Q: The target is an HTH arsR-type domain-containing protein from Thermanaerothrix: MNENSAFTDPYDSLAALFRALSHPARLAILEVLREGEACVCHIETLLGLRQAYVSQQLMLLRQSRLVSMRRQGWNVFYYISDPRVFEVLDQARAMLPAPLPPLPRTPASQCTCPKCRIAPQMQ

The starting binder is a nanobody: QVQLVESGGGLVRPGGSLRLSCAASGSISRFNSMGWYRQAPGKQRELVARINNYGGTYYADSVKGRFTISRDNAKNAVYLQMNSLKPEDTAVYYCNALRISDSLYNYWGQGTQVTVSS

Structure prediction before any mutation:
Amino acid sequence: MNENSAFTDPYDSLAALFRALSHPARLAILEVLREGEACVCHIETLLGLRQAYVSQQLMLLRQSRLVSMRRQGWNVFYYISDPRVFEVLDQARAMLPAPLPPLPRTPASQCTCPKCRIAPQMQ
Amino acid sequence: QVQLVESGGGLVRPGGSLRLSCAASGSISRFNSMGWYRQAPGKQRELVARINNYGGTYYADSVKGRFTISRDNAKNAVYLQMNSLKPEDTAVYYCNALRISDSLYNYWGQGTQVTVSS
């Protein structure tokens, strides 16, 4: 029964959360999403990571319930499910000898990628 | 180990132009994304423009239509052409480069001052 595995290792859930966070690309993606939602093409433009790779990382973040998505027409927008993740990350950053760089925070309305500019989408 | 050195800052009158350069000590083709940030006294550092390794660009609303970011892999440099400068563009401008692989590498330059004043 699956309930026994949850009780036999009470730290498994916490460890899974930290495994989801312990990847440079996923940390960078979370920073892009900190103040708003973004589509894959925004994240690709800002981070220079290919869309297929970004989509794979977003799928992993969704599986961990750190990121959610919504559809609007042909576009899919990703956003933070639980903003408390940043309280954890910000405290972890305070332990580092040097601060991480501020990553771009892009409102969805500023998407300039060709796919988004062609779609019938406001802003 | 990569060093970024900004240049091209200075004093310019409103409406003028400047071109900032960011020279890298290593090949810029290995970075996923490079860009320009600025910080005015008493304010937080803010994004101005970014360019990724395949030419995609992003601009802050406050600079769209006035600033152009470009990169030249052969010269190992990223540029910010700043036209129609306004007093509110006065800030220290910093170059940033990110490489995201099995590790995240983040490099900042030391900044170059841009002052737009009569």

Where do they meet?

A: The site includes the target's helical Pro24, Ala25 and Glu44 to Leu47, the following loop from Gly48 to Arg50, and a proline-rich stretch around Pro101 to Pro104. Numbering is sequential along each chain, without an antibody scheme. All structures and outcomes here are computed, with no experimental check.

Q: With the starting design as the reference, the first variant changes binder Ser33 to Ile, Gly56 to Thr and Ile100 to Phe. What do those residues touch, and what happens?

A: Ser33 in CDR1 hydrogen-bonds to the backbone of target Leu46, Gly56 in CDR2 grazes target Thr45, and Ile100 in CDR3 rests against target Ala25, Leu47 and Leu49. The variant is predicted to bind far worse, with no reliable pose. Losing the hydroxyl or crowding the hydrophobic patch could each contribute.

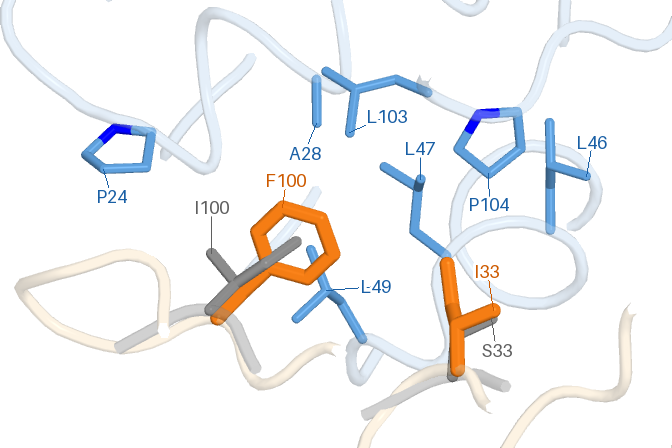
Ile100 to Phe and Ser33 to Ile near target Leu46, Leu47 and Leu49, with old side chains gray, new ones orange and target residues blue. In every panel, a dashed line is a polar contact in that particular model; some don't hold up in repeat predictions, and the text doesn't count them.

Q: What about Leu98 to Tyr, Asp102 to Glu and Ser103 to Gly, all in CDR3?

A: Leu98 contacts target Leu47 and Leu103, while the other two brush target Pro24. Together the mutations are predicted to be very harmful, leaving no dependable placement. Tyrosine may be too bulky between the leucines, though it is not tested alone.

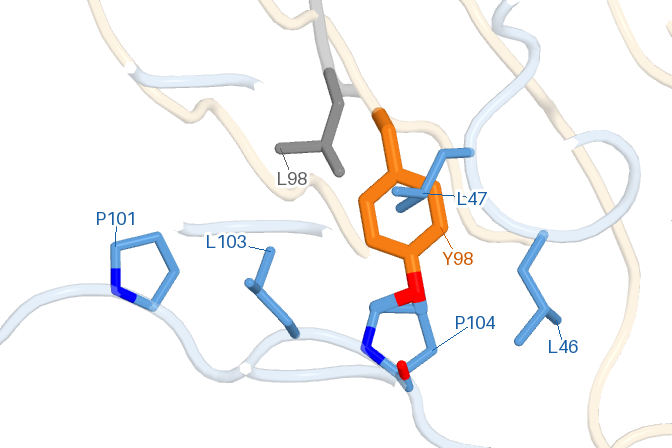
Leu98 to Tyr beside target Leu47, Leu103 and Pro104.

Q: And Tyr59 to Trp in CDR2?

A: Tyr59 only skims target Gln110. The mutation is predicted to be harmless but no help. Tryptophan reaches target Pro120 and binder Trp108 picks up target Pro104, yet these contacts apparently add little.

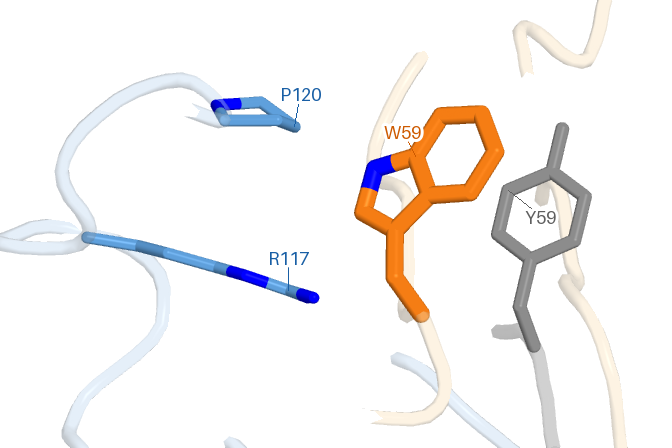
Tyr59 to Trp with target Arg117 and Pro120.

Q: How do Asn32 to Ser, Ile100 to Val and Ser103 to Ile fare?

A: Asn32 in CDR1 lies against target Gly48 and hydrogen-bonds to its backbone, Ile100 covers the hydrophobic patch, and Ser103 is marginal. The modelled interface deteriorates sharply, and no pose is convincing. The shorter side chains at 32 and 100 may fall short of their partners.

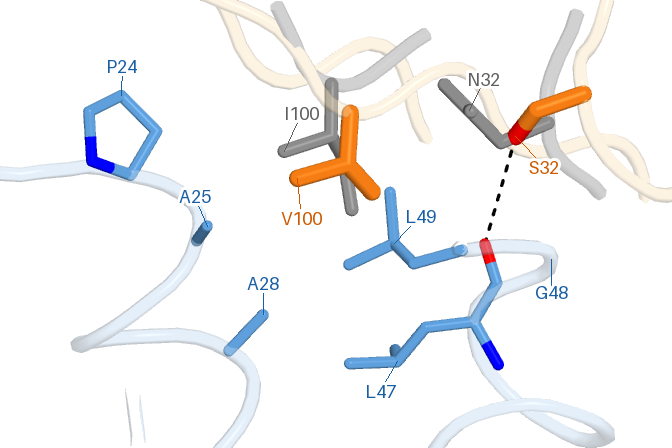
Ile100 to Val and Asn32 to Ser near target Ala25, Leu47, Gly48 and Leu49.

Q: What does Asp102 to Ile do alone?

A: Asp102 has just a glancing contact with target Pro24. This variant is predicted to bind better and becomes the reference. Isoleucine touches Pro24 just as lightly, so contacts do not explain the gain. Removing a charge near a nonpolar surface is one possibility.

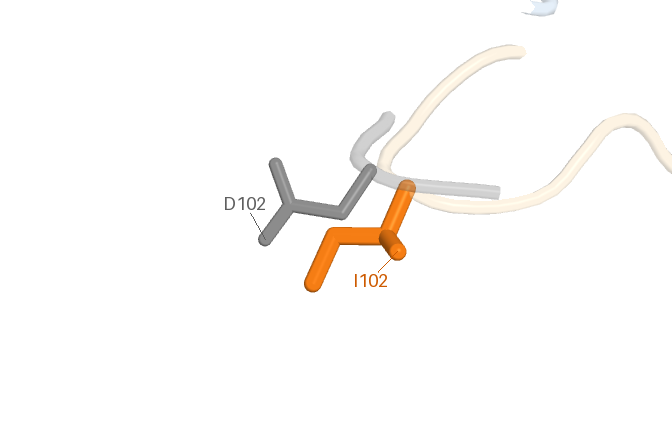
Asp102 to Ile, with no target residue near enough to draw.

Q: What about Asn52 to Thr in CDR2?

A: In the reference, Asn52 hydrogen-bonds to the backbone of target Glu44 and touches target Thr45 and Gly48. The mutation is predicted to diminish binding. Threonine keeps the packing but loses the hydrogen bond, suggesting that the amide's reach matters.

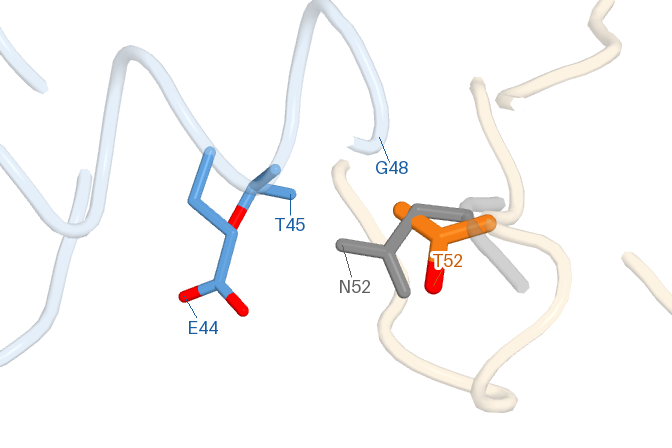
Asn52 to Thr beside target Glu44, Thr45 and Gly48.

Q: And Gly56 to Ser?

A: Gly56 makes minimal contact with target Thr45. Predicted binding is about the same, so the reference stands. Serine settles against Thr45, where there seems to be room for a small side chain.

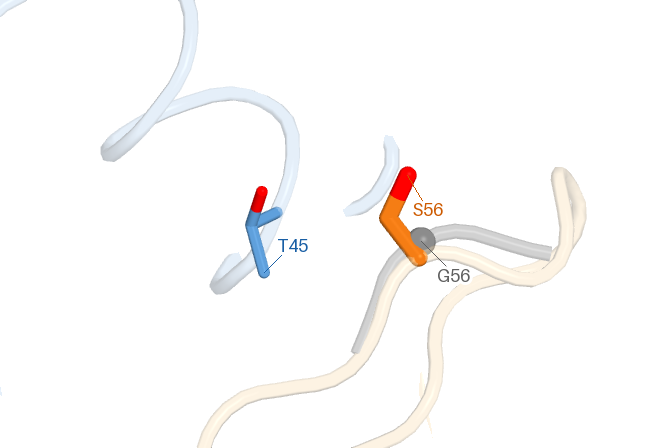
Gly56 to Ser next to target Thr45.

Q: Suppose Tyr54 goes to Glu and Ile100 to Met?

A: Tyr54 in CDR2 lies across target Glu44, Gly48 and Arg50, and Ile100 meets target Ala25, Leu47 and Leu49. The pair is predicted to be very harmful. Glu54 sits near target Glu44, probably repelling it, and methionine loses target Leu47. Binder Asn52 also loses its backbone bond and its contact with target Gly48, while binder Leu104 leaves target Pro24. Either mutation could be responsible.

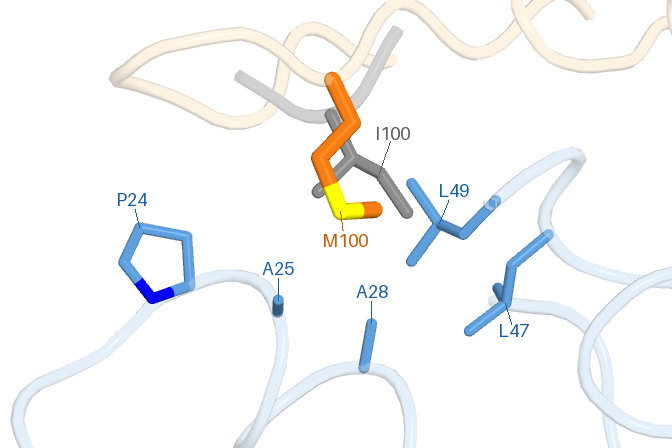
Ile100 to Met among target Ala25, Leu47 and Leu49.

Q: What comes of Ser33 to Ala, Leu98 to Ile and Ile102 to Met?

A: Ser33 bonds to the backbone of target Leu46, Leu98 now sits on target Leu103 and Pro104, and Ile102 grazes target Pro24. The modelled interface deteriorates. Alanine cannot form the side-chain hydrogen bond, Ile98 shifts to target Leu47, Met102 stays peripheral, and binder Leu104 loses target Pro24. The cost may be shared among these changes.

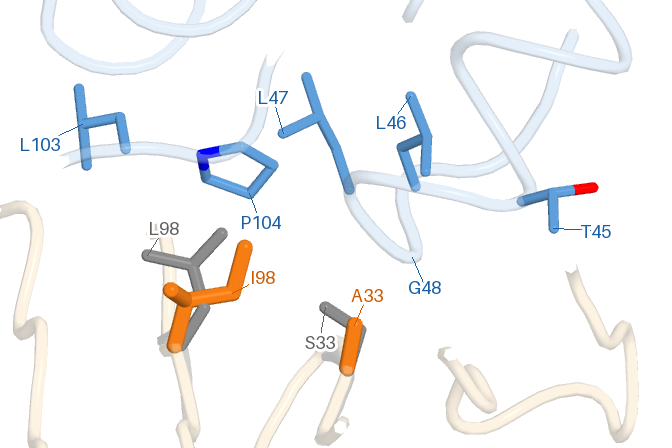
Leu98 to Ile and Ser33 to Ala near target Leu46, Leu47, Leu103 and Pro104.

Q: And binder Arg50 to Ser with Tyr54 to Phe?

A: This CDR2 arginine leans on target Leu46 and Pro104 and hydrogen-bonds to the Leu46 backbone. Tyr54 spans target Glu44, Gly48 and Arg50. The variant is predicted to bind worse. Serine hardly reaches the target, and phenylalanine trades target Glu44 for Leu49. Binder Leu98 moves from target Leu103 to Leu47, while binder Asn106 gains target Leu103. Lost packing at position 50 is a plausible cause.

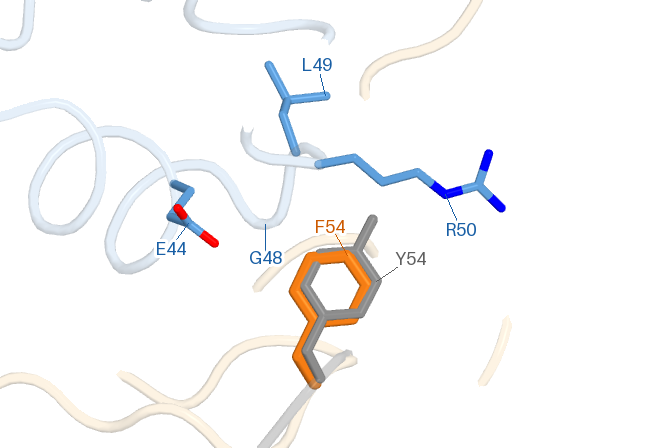
Tyr54 to Phe beside target Glu44, Gly48, Leu49 and Arg50.

Q: What about Tyr54 to Arg by itself?

A: The ring lies between the target's acidic Glu44 and basic Arg50. Replacing it is predicted to be harmless, without a gain to carry forward. Arginine forms a salt bridge with Glu44 and bonds to the backbone of target Leu49, but its closeness to target Arg50 may offset both.

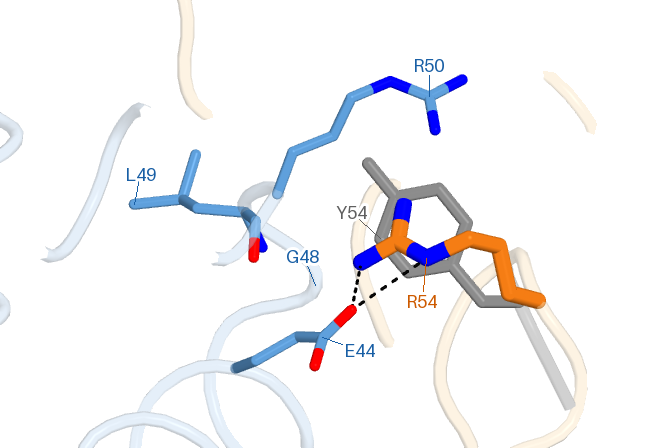
Tyr54 to Arg with target Glu44, Leu49 and Arg50.

Q: And Tyr54 to Arg together with binder Arg50 to Ile and Asn53 to Ile?

A: Tyr54 and binder Arg50 have the contacts just described, and Asn53 brushes target Gly48. The combination is predicted to boost binding and becomes the reference. Ile50 keeps the packing on target Leu46 and Pro104 without the hydrogen bond, so nonpolar bulk seems sufficient there. Ile53 remains marginal. Arg54 has the same charged neighbours and bonds to the backbones of target Gly48 and Leu49. Since it is neutral alone, the gain probably needs at least one of the isoleucines.

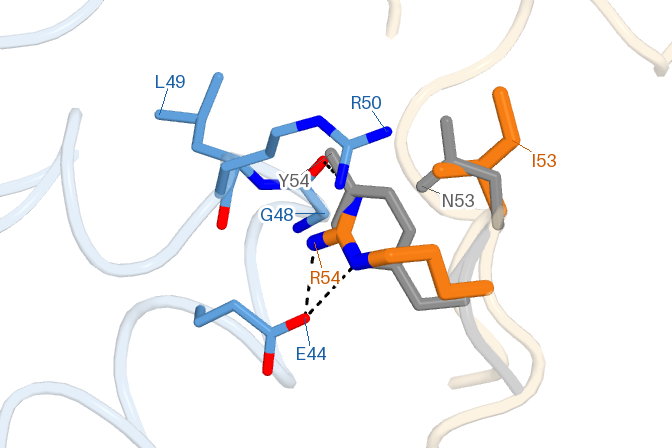
Tyr54 to Arg and Asn53 to Ile near target Glu44, Gly48, Leu49 and Arg50.

Q: What happens with Asn32 to Gly, Asn52 to Tyr and Ser101 to Thr?

A: Asn32 bonds to the backbone of target Gly48, and Asn52 to that of target Glu44 and Thr45. Ser101 in CDR3 has no lasting contact. Predicted binding is far worse, with no trustworthy pose. Removing both amides probably loosens the grip on this backbone.

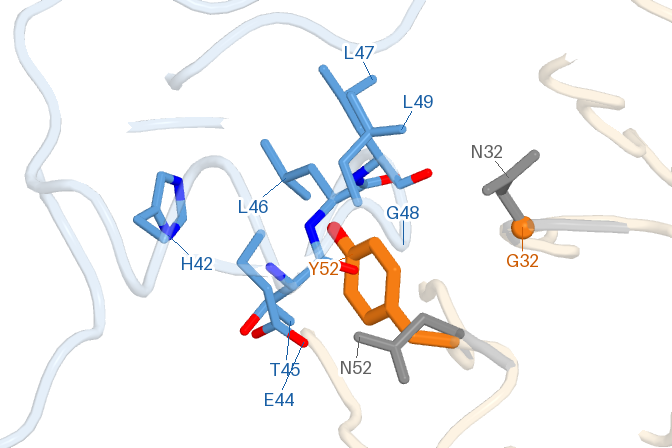
Asn52 to Tyr and Asn32 to Gly, overlaid on the reference pose near target Glu44, Thr45 and Gly48.

Q: How about Thr57 to Ile, Leu98 to Arg and Ser101 to Gly?

A: Thr57 in CDR2 skims target Thr45, Leu98 rests on target Leu103 and Pro104, and Ser101 has no regular partner. The modelled interface deteriorates severely, and the binder's position becomes uncertain. A charge among nonpolar residues is the likeliest problem, although glycine could also loosen CDR3.

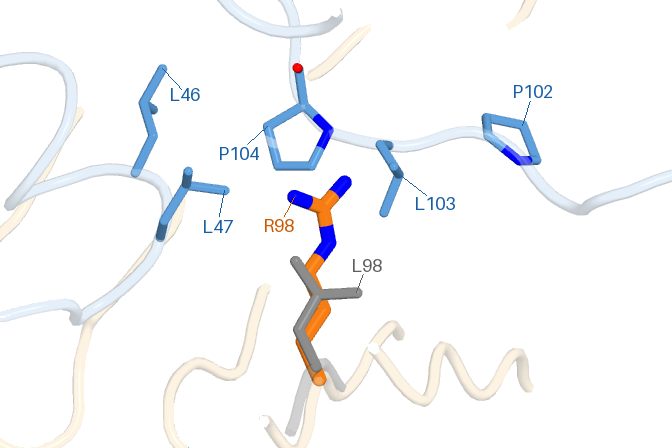
Leu98 to Arg, superimposed on the reference pose beside target Leu47, Leu103 and Pro104.

Q: And Tyr58 to Phe in CDR2?

A: Tyr58 now contacts target His42, Leu46 and Pro107. Predicted binding is essentially unchanged, and the tyrosine stays. Phenylalanine keeps the same partners, so the hydroxyl appears dispensable.

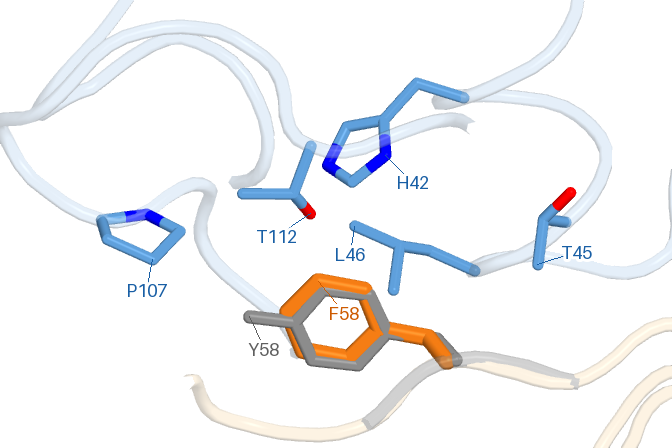
Tyr58 to Phe among target His42, Leu46 and Pro107.

Q: What about Tyr58 to His with binder Leu104 to Gln?

A: Tyr58 has those same neighbours, and Leu104 in CDR3 touches target Pro24 and Leu103. These mutations are predicted to diminish binding greatly, and no pose is reliable. Both make a packing residue more polar, which may poorly suit the leucines and prolines opposite.

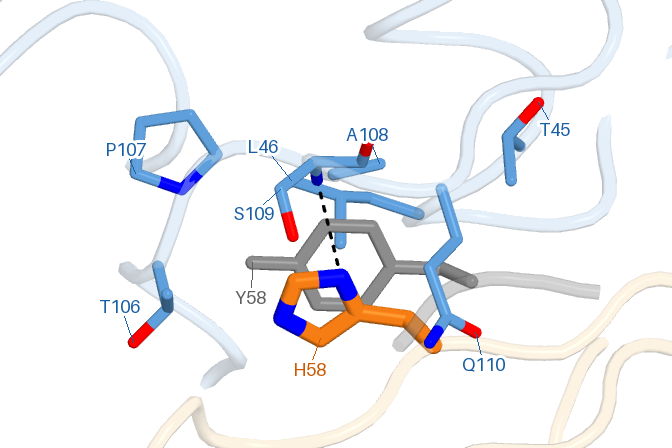
Tyr58 to His near target Thr45, Leu46 and Pro107.

Q: And Ile50 to Thr, Ile100 to Lys and Asn106 to Lys?

A: Ile50 meets target Leu46 and Pro104, Ile100 covers the patch around target Leu47, and Asn106 in CDR3 bonds to the backbone of target Pro101 and Pro102. The variant is predicted to bind far worse, with no settled placement. It probably sacrifices both hydrophobic packing and backbone bonds.

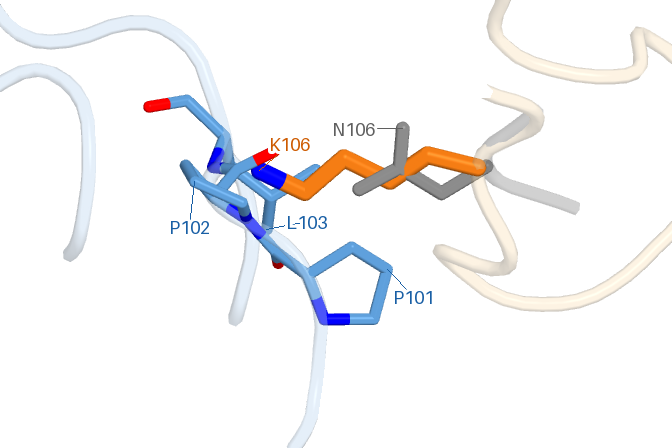
Asn106 to Lys, placed on the reference pose by target Pro101, Pro102 and Leu103.

Q: What do Gly56 to Ser and Tyr59 to Leu do together?

A: Gly56 grazes target Thr45, and Tyr59 now has no consistent contact. The modelled interface improves, making this the reference. Ser56 lightly touches target Glu44 and Thr45, Leu59 has no steady partner, and binder Asn52 gains another hydrogen bond to target Glu44. A subtle adjustment of CDR2 may be responsible. Ser56 alone is neutral on an earlier reference and Leu59 is never tested alone, so neither can take the credit.

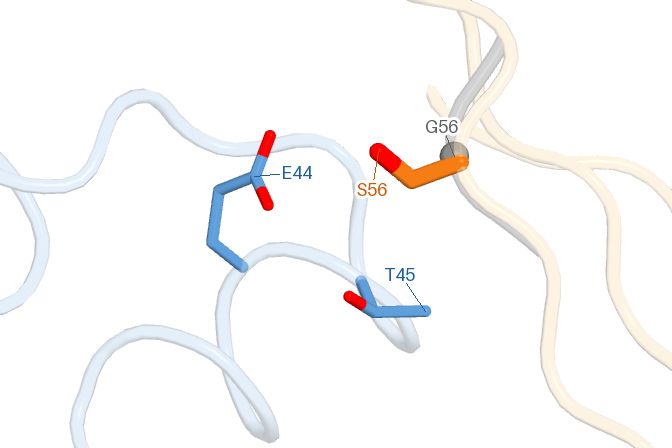
Gly56 to Ser beside target Glu44 and Thr45.

Q: Which design is best overall?

A: This latest reference, which has a confidently modelled interface and is predicted to bind far better than the start. It carries Arg50 to Ile, Asn53 to Ile, Tyr54 to Arg, Gly56 to Ser, Tyr59 to Leu and Asp102 to Ile: QVQLVESGGGLVRPGGSLRLSCAASGSISRFNSMGWYRQAPGKQRELVAIINIRGSTYLADSVKGRFTISRDNAKNAVYLQMNSLKPEDTAVYYCNALRISISLYNYWGQGTQVTVSS

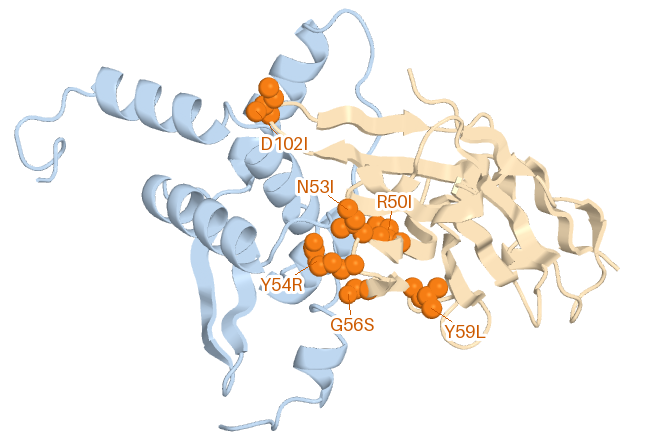
The final complex, with the target pale blue, the binder pale orange and side chains that differ from the start as orange spheres.

Q: What does this target want from a binder?

A: The predictions favor short polar side chains that reach the target's backbone: binder Asn32, Ser33 and Asn52 along target Glu44 to Gly48, and binder Asn106 at target Pro101 and Pro102. They also favor hydrophobic packing, with binder Ile50 and Tyr58 or Phe58 on target Leu46, Ile100 on target Ala25, Leu47 and Leu49, and Leu98 and Leu104 on target Leu103. Framework Leu47 and Trp108 cover the target's prolines. At the binder's edge, Ile102 is preferred to aspartate, and position 54 accepts tyrosine or arginine.

The predictions disfavor losing the asparagine bonds, putting polar or charged groups at binder positions 98, 100 and 104, reshaping Leu98 or Ile100, shrinking position 50, and placing an acid by target Glu44. Apart from Asn52, these warnings rest on combined mutations, so each is tentative.